Side-chain edits at the interface of a minibinder and a flavin reductase

The target was a flavin reductase, or possibly one domain of it, from an unclassified Micromonospora: MEPHRPLKPLWVCAGCGDPWPCAVARLLLRARHETDRVRLYVLLTAVFAQAARDLYTLNPYDTPRPHALFARFVDWSDPRFR

The starting design was a minibinder of 88 residues: MPLSREERRRIEDEYDARFKRALRELIRRRGGEFPPDVVEVFRAILEVPRPVRLFFYKFFRLLPGEVFTAEEAAEFVGIHEELRRRLQ

In silico complex, binder last:
């Protein structure tokens, strides 16, 4: 069981309580995909879509705009995306 | 004359429908050729709220190019760019 997993549908980290992906989750995800950053990008894009559905369903007026959510879930995964 | 709120919504709905049609057609024509994880992204894109879906041109633009042809990427990025021009 991954201690730094997302608690859905709120998307907070089970291990530390920070917004997921927390710093530890980011490190582990990058390490696991060190030689396959395309697969990491695809994975995180799918996660972004699920998180956006969850967060907008739960709290549509307080959820950040899609560009901010994309930055949170995906942009950190490769310096080229910054 | 600036676009009214209603005119902007109609244009956004038009381009959302175009994006969805293009994506459904890509799935129909080449869905079996993509890795399963990419196909799952395509399906997720069809199910998100419109504001989120209109953002997904980035998925096609930011991928390294080894998943999509240049023509496929240009189609989805082009839909977004045309929408931006129409809303100016």
């Amino acid at each position: 069981m991954e201690p730094h997993r997302p608690l859905k549908p709120l998307w907070v980290c089970a291990g530390c309580g920070d917004p997921w992906p927390c710093a530890v989750a980011r490190l582990l995800l990058r390490a696991r995909h060190e030689t396959d950053r395309v697969r990491l990008y695809v994975l995180l894009t799918a996660v972004f879509a699920q998180a956006a559905r969850d967060l907008y369903t739960l709290n549509p007026y307080d959820t950040p705009r899609p560009h901010a959510l994309f930055a949170r879930f995906v942009d950190w995964s490769d310096p080229r995306f910054r | 004359m600036p676009l009214s709120r209603e005119e902007r919504r109609r244009i956004e709905d038009e381009y959302d429908a175009r994006f969805k049609r293009a994506l459904r057609e890509l799935i129909r024509r080449r869905g079996g050729e993509f890795p399963p994880d990419v196909v799952e992204v395509f399906r997720a894109i069809l199910e998100v709220p419109r504001p989120v879906r209109l953002f997904f041109y980035k998925f096609f633009r930011l991928l390294p190019g080894e998943v999509f042809t240049a023509e496929e990427a240009a189609e989805f990025v082009g839909i977004h760019e045309e929408l931006r021009r129409r809303l100016q």

The site lay on the target's helices, where small residues (V38, V42, T45, A46, A49, A52) were mixed with ring-bearing ones (Y41, F48, Y56, P66, H67, F70, F81) and the positively charged R39 and R53. The binder met this surface with its second and third helices and the adjoining loops. All structures and binding effects described here were computed, not measured. Each mutant was made from, and compared with, the best design up to that point, called the current lead. Below, residues belong to the binder unless marked as the target's.

For the mutant carrying A44->K, predicted association with the target was on par with the starting design. In helix 2, A44 had only grazed target A49, whereas the longer lysine lay against target A46 and A49. The added contact brought no evident benefit, and the edit was not kept.

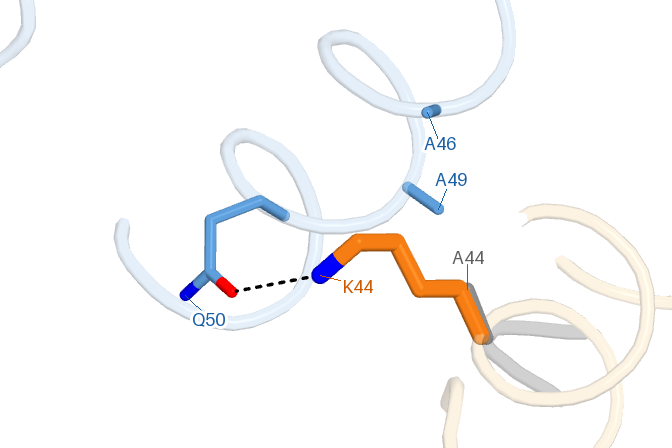
A44->K, with the old side chain in gray, the new one in orange and target A46, A49 and Q50 in blue. These views use one predicted model apiece and draw its polar contacts as dashes; some don't hold up in repeat predictions, and the text doesn't count them.

The edit L62->A improved predicted binding, and this mutant became the current lead. Alanine retained the leucine's contacts from helix 3 to target Y41 and F81, while neighboring L63 gained contact with target F81 and K58 lost a backbone hydrogen bond to target Y41. The smaller side chain may have let the following loop settle closer to these aromatic rings.

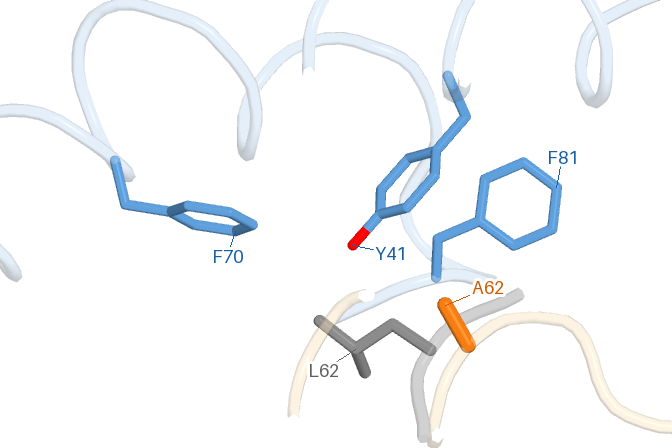
L62->A beside target Y41, F70 and F81.

Repeated on the new lead, A44->K left the modelled interaction essentially unchanged. Lysine again reached target A46 and A49, where alanine had only brushed the latter. Those methyl side chains offer no partner for a positive charge, which may explain why nothing was gained, and A44 stayed.

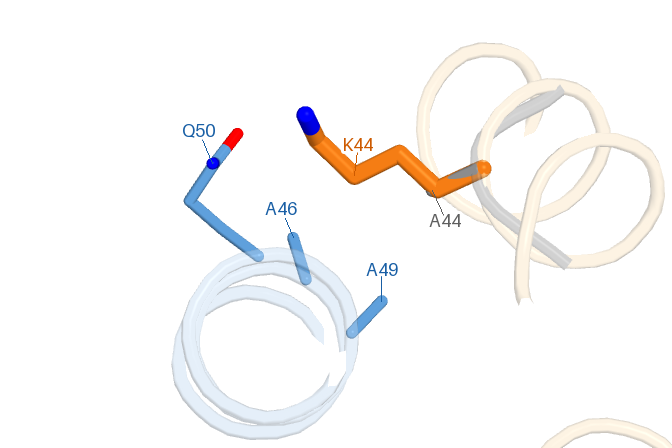
A44->K beside target A46, A49 and Q50.

With D37->S + V52->E, predicted binding worsened greatly. Serine in helix 2 kept little of the aspartate's contact with target V42. In helix 3, V52 had rested against target F48, A52 and Y56; glutamate exchanged target Y56 for target P66. The salt bridge from E47 to target R53 also disappeared, although P49 gained contacts. Placing a charge in a nonpolar patch was a plausible cost, but it could not be separated from that of the serine.

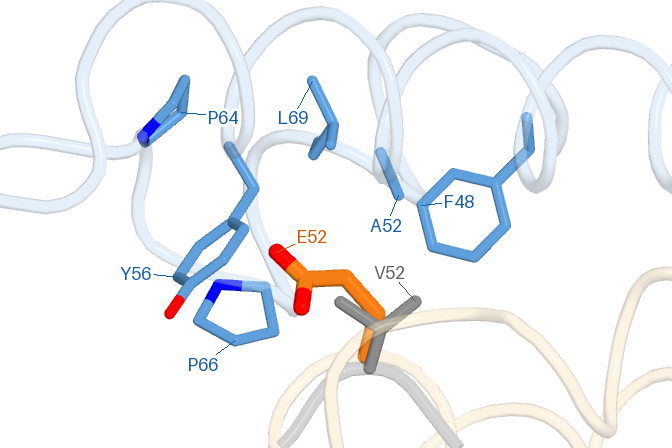
V52->E among target F48, A52, Y56 and P66.

The pair F56->S + F59->R signalled a large loss of predicted affinity. In the current lead, F56 had covered target T45, F48 and A49, and F59 had covered target Y41, V42 and T45. The mutant could not be placed reliably on the target, so its contacts were unknown. Replacing both rings of helix 3 with polar groups probably removed much of the hydrophobic center of the interface.

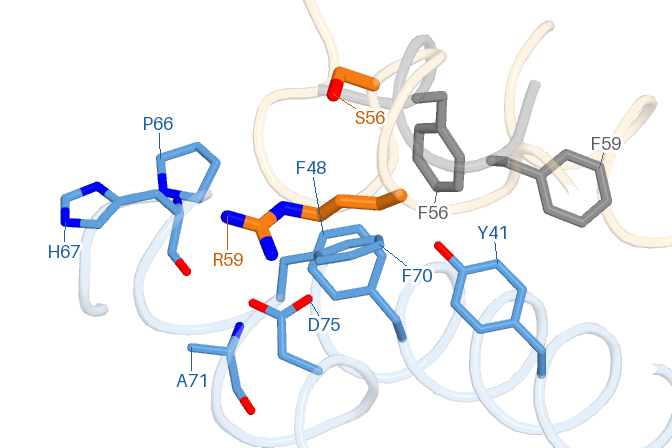
F56->S + F59->R laid onto the earlier design's pose, with target residues including Y41, F48 and F70.

For the mutant carrying L63->I + E66->D, computed association was disfavored relative to the current lead. In the loop after helix 3, L63 had reached target V38, Y41 and F81, but isoleucine retained only target Y41. The shorter aspartate lost the contact that E66 had made with target V38. Either edit could have loosened the loop's fit, and new contacts from P49 and P64 apparently did not compensate.

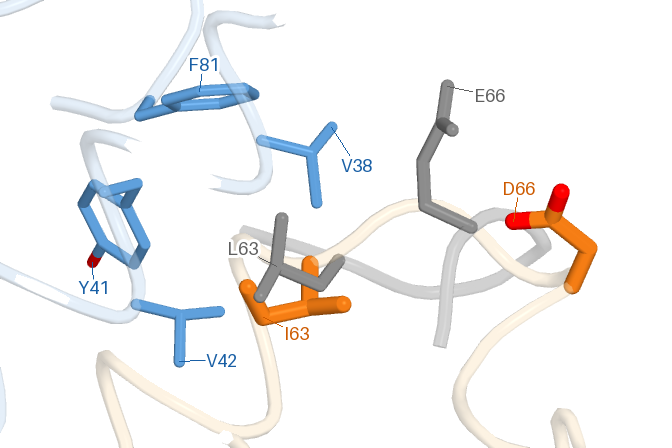
L63->I + E66->D near target V38, Y41, V42 and F81.

The edits P35->Q + K58->P produced no appreciable change in predicted binding and were not retained. The loop residue P35 had lacked a stable target contact, and glutamine only skimmed target R39. Proline in helix 3 preserved the lysine's contact with target F70, and the backbone hydrogen bond to target Y41 returned. Although proline often disrupts helices, it appeared to be tolerated in this pairing.

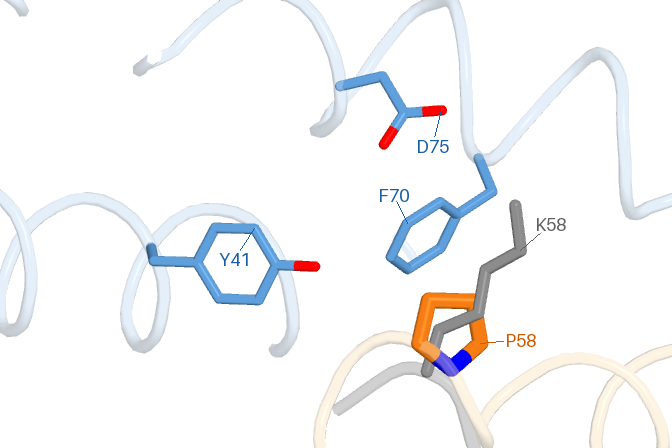
K58->P near target Y41, F70 and D75.

Together, R50->P + K58->V strengthened the modelled interaction, and both joined L62->A in the current lead. Neither arginine nor proline at position 50 made a lasting target contact. Valine lay against target F70 as lysine had, and F55 gained contact with target F48. Proline may have steadied the start of helix 3, and valine offered the target's ring a compact nonpolar partner, but neither edit was tested alone.

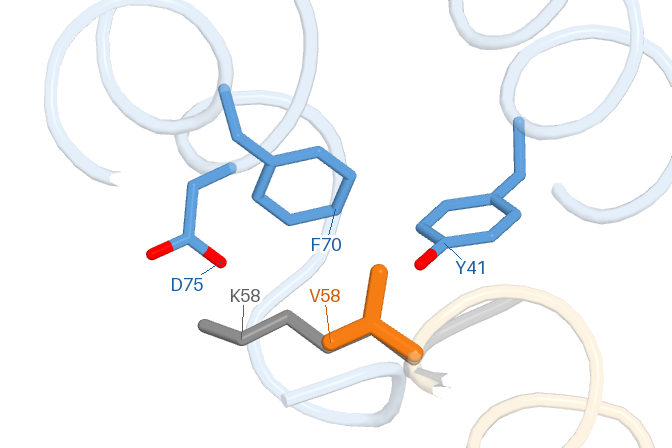
K58->V near target Y41, F70 and D75.

The computed verdict on V48->T + P51->G was much poorer binding. The loop residue V48 had sat against target A49 and R53, whereas threonine only grazed these and target A52. Glycine lost the slight contact of P51 with target P66. The binder shifted, parting V52 from target Y56 and A62 from target F81. Added polarity in the loop, added flexibility early in helix 3, or both may have unsettled it.

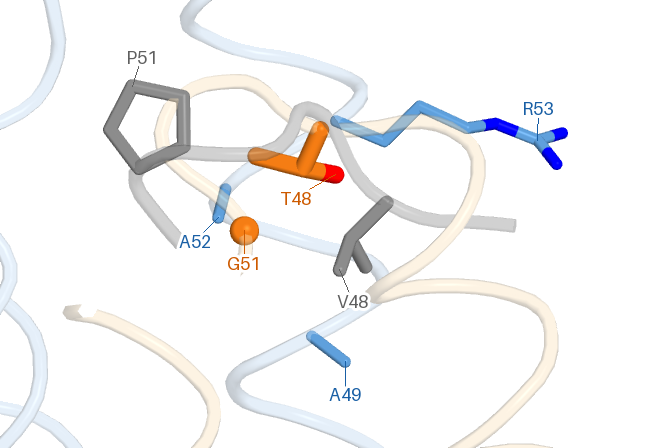
V48->T + P51->G near target A49, A52 and R53.

The edit A62->G appeared neutral for predicted affinity, so alanine remained. Glycine made only faint contact with target Y41 and F81, against which alanine had packed. Elsewhere, V58 gained a backbone hydrogen bond to target Y41, and contacts around V48, P49 and V52 were rearranged. Since both small residues served and leucine had fared worse, limited bulk seemed more important here than direct packing.

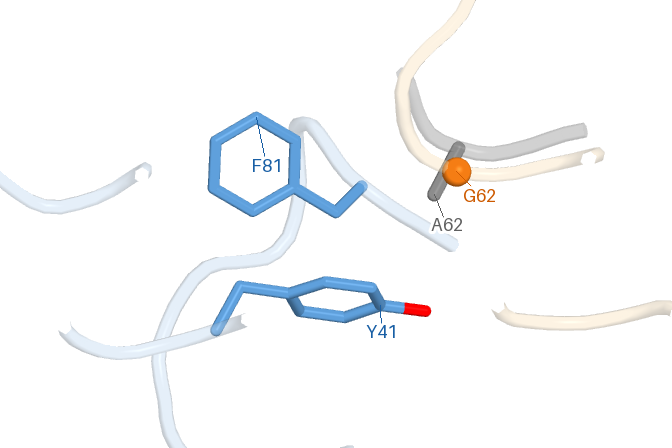
A62->G beside target Y41 and F81.

For the mutant carrying D37->Y + V52->I, predicted association was strongly disfavored. Tyrosine kept contact with target R39 and V42 and added target L43, but gave up the salt bridge that D37 made with target R39 in this lead. Isoleucine held target F48 and A52 while losing target Y56. In addition, F59 parted from target Y41, and A62 from target F81. The lost charge pair or extra bulk at position 52 could each have contributed.

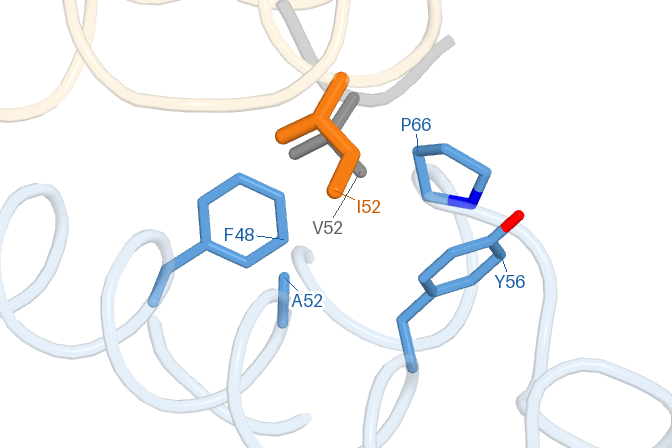
V52->I among target F48, A52, Y56 and P66.

A single edit in helix 2, V38->Y, brought a steep decline in predicted binding. Valine had contacted target V42, and tyrosine reached target R39 as well. However, D37 lost its packing with target V42, F55 with target F48, and A62 with target F81. The large ring seemed to gain local contact at the expense of the fit across the interface.

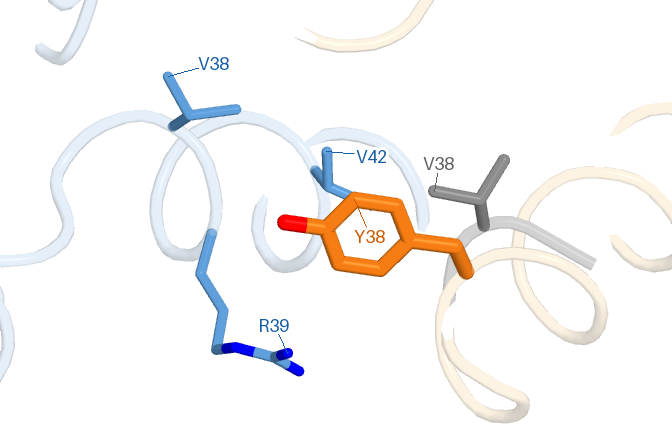
Binder V38->Y facing target V38, R39 and V42.

The combination F56->Y + L63->V greatly weakened the modelled interaction. F56 had lain against target T45, F48 and A49, and L63 against target Y41 and F81, but no dependable arrangement emerged for the mutant. A buried hydroxyl at position 56 or a shorter reach at position 63 might have been responsible; there were no reliable new contacts to judge by.

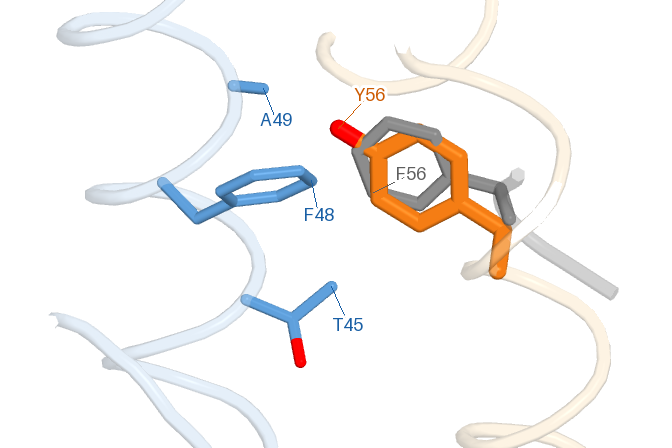
F56->Y with target T45, F48 and A49.

With F56->Y + F59->N, predicted binding worsened sharply. The original phenylalanines had spanned target Y41, V42, T45, F48 and A49, and the placement of their replacements was again uncertain. Every mutant that made position 56 more polar had fared badly, suggesting a preference for a nonpolar ring, although each also carried another interface edit.

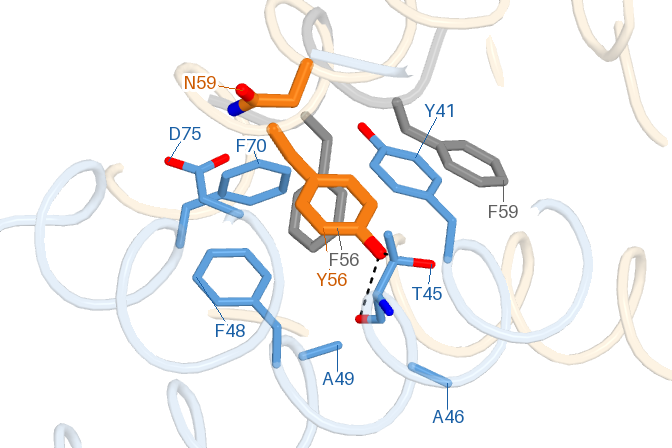
F56->Y + F59->N with target residues including Y41, T45, F48 and A49.

The pair V58->W + E66->L pointed to a loss of predicted affinity. Tryptophan contacted target F70 as valine had, while leucine traded the glutamate's packing against target V38 for glancing contact with target V38 and F81. P49 gained contacts, but F55 no longer reached target F48. The bulky indole may have displaced helix 3, though the loop edit was an equally possible cause.

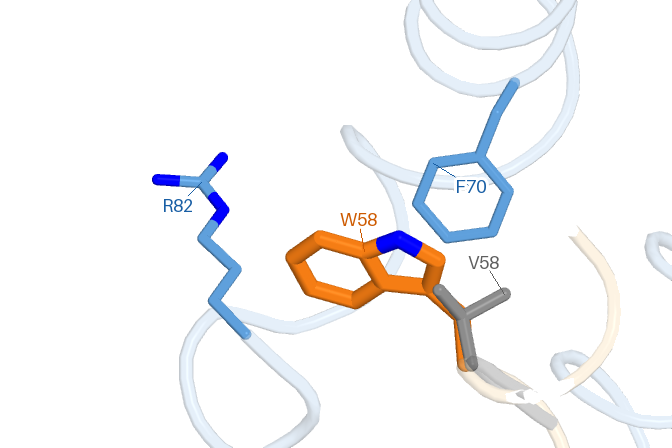
V58->W near target F70 and R82.

For the mutant carrying P51->E, computed association was on par with the current lead, which was retained. Glutamate, like proline, only brushed target P66. This position at the margin of the interface could probably accept a charge because the side chain remained exposed to water.

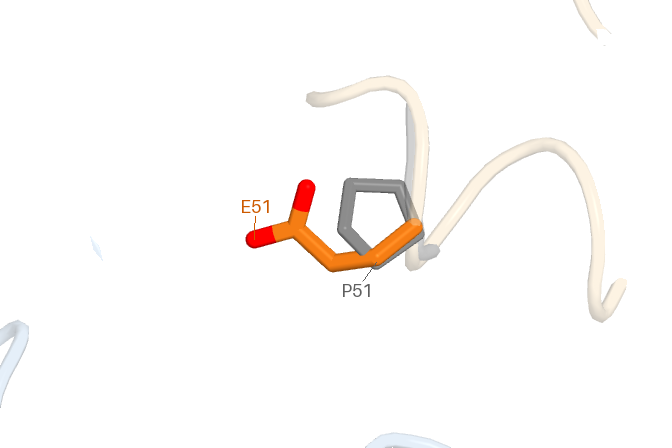
P51->E, with no target residue close enough to be drawn.

The edits Y15->A + R61->Y led to a decline in predicted binding. Neither position, in helices 1 and 3 respectively, held a persistent target contact before or after, and P49 gained contact with target Y56. The contacts did not explain this result.

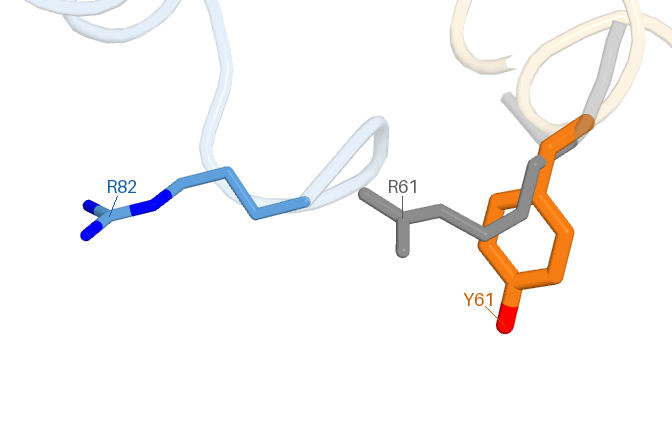
R61->Y with target R82.

The edit D37->E left the modelled interaction about as strong as before and was not adopted. Glutamate preserved the aspartate's packing with target R39 and V42 and its salt bridge to target R39, although A62 lost contact with target F81. Either acidic side chain seemed able to serve.

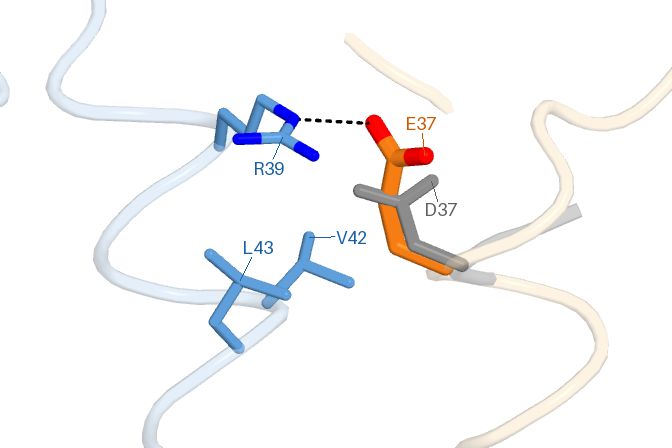
D37->E beside target R39, V42 and L43.

The best design overall carried R50->P + K58->V + L62->A, had a confidently modelled interface, and was predicted to bind far better than the start. Its sequence was: MPLSREERRRIEDEYDARFKRALRELIRRRGGEFPPDVVEVFRAILEVPPPVRLFFYVFFRALPGEVFTAEEAAEFVGIHEELRRRLQ

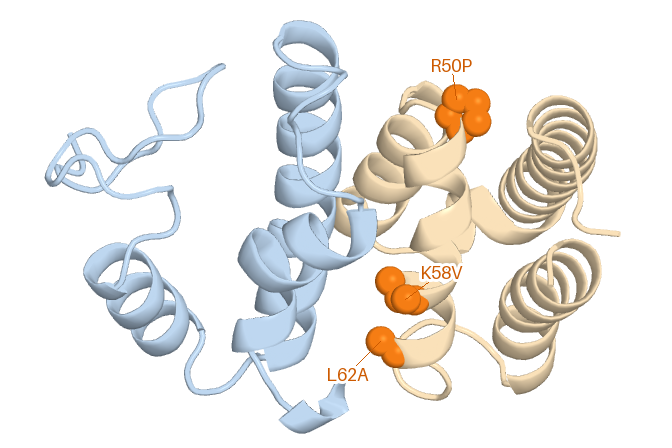
The final complex, with the target in pale blue, the binder in pale orange and the side chains that differ from the start as orange spheres.

Taken together, the predictions favored a nonpolar face on helix 3, with F56 and F59 covering the stretch from target Y41 to A49, and F55 reaching target F48, P66, H67 and F70. Around these rings, they favored compact side chains: V38 and V41 against target V42, V48 against target A49 and R53, V52 among target F48, A52 and Y56, and alanine or glycine at position 62, beside L63 on target Y41 and F81. Valine at position 58 was favored in combination with proline at position 50. The best design also paired the acidic D37 and E47 with target R39 and R53 and kept E66 against target V38, although the roles of V41, E47 and F55 rested on contacts alone.

The predictions disfavored a large ring at position 38. With less certainty, because the edits came in pairs, they also argued against polar replacements at positions 48, 56 and 59, charge or added bulk at 52, loss of the acid at 37, glycine at 51, tryptophan at 58, and shorter reach at 63 and 66.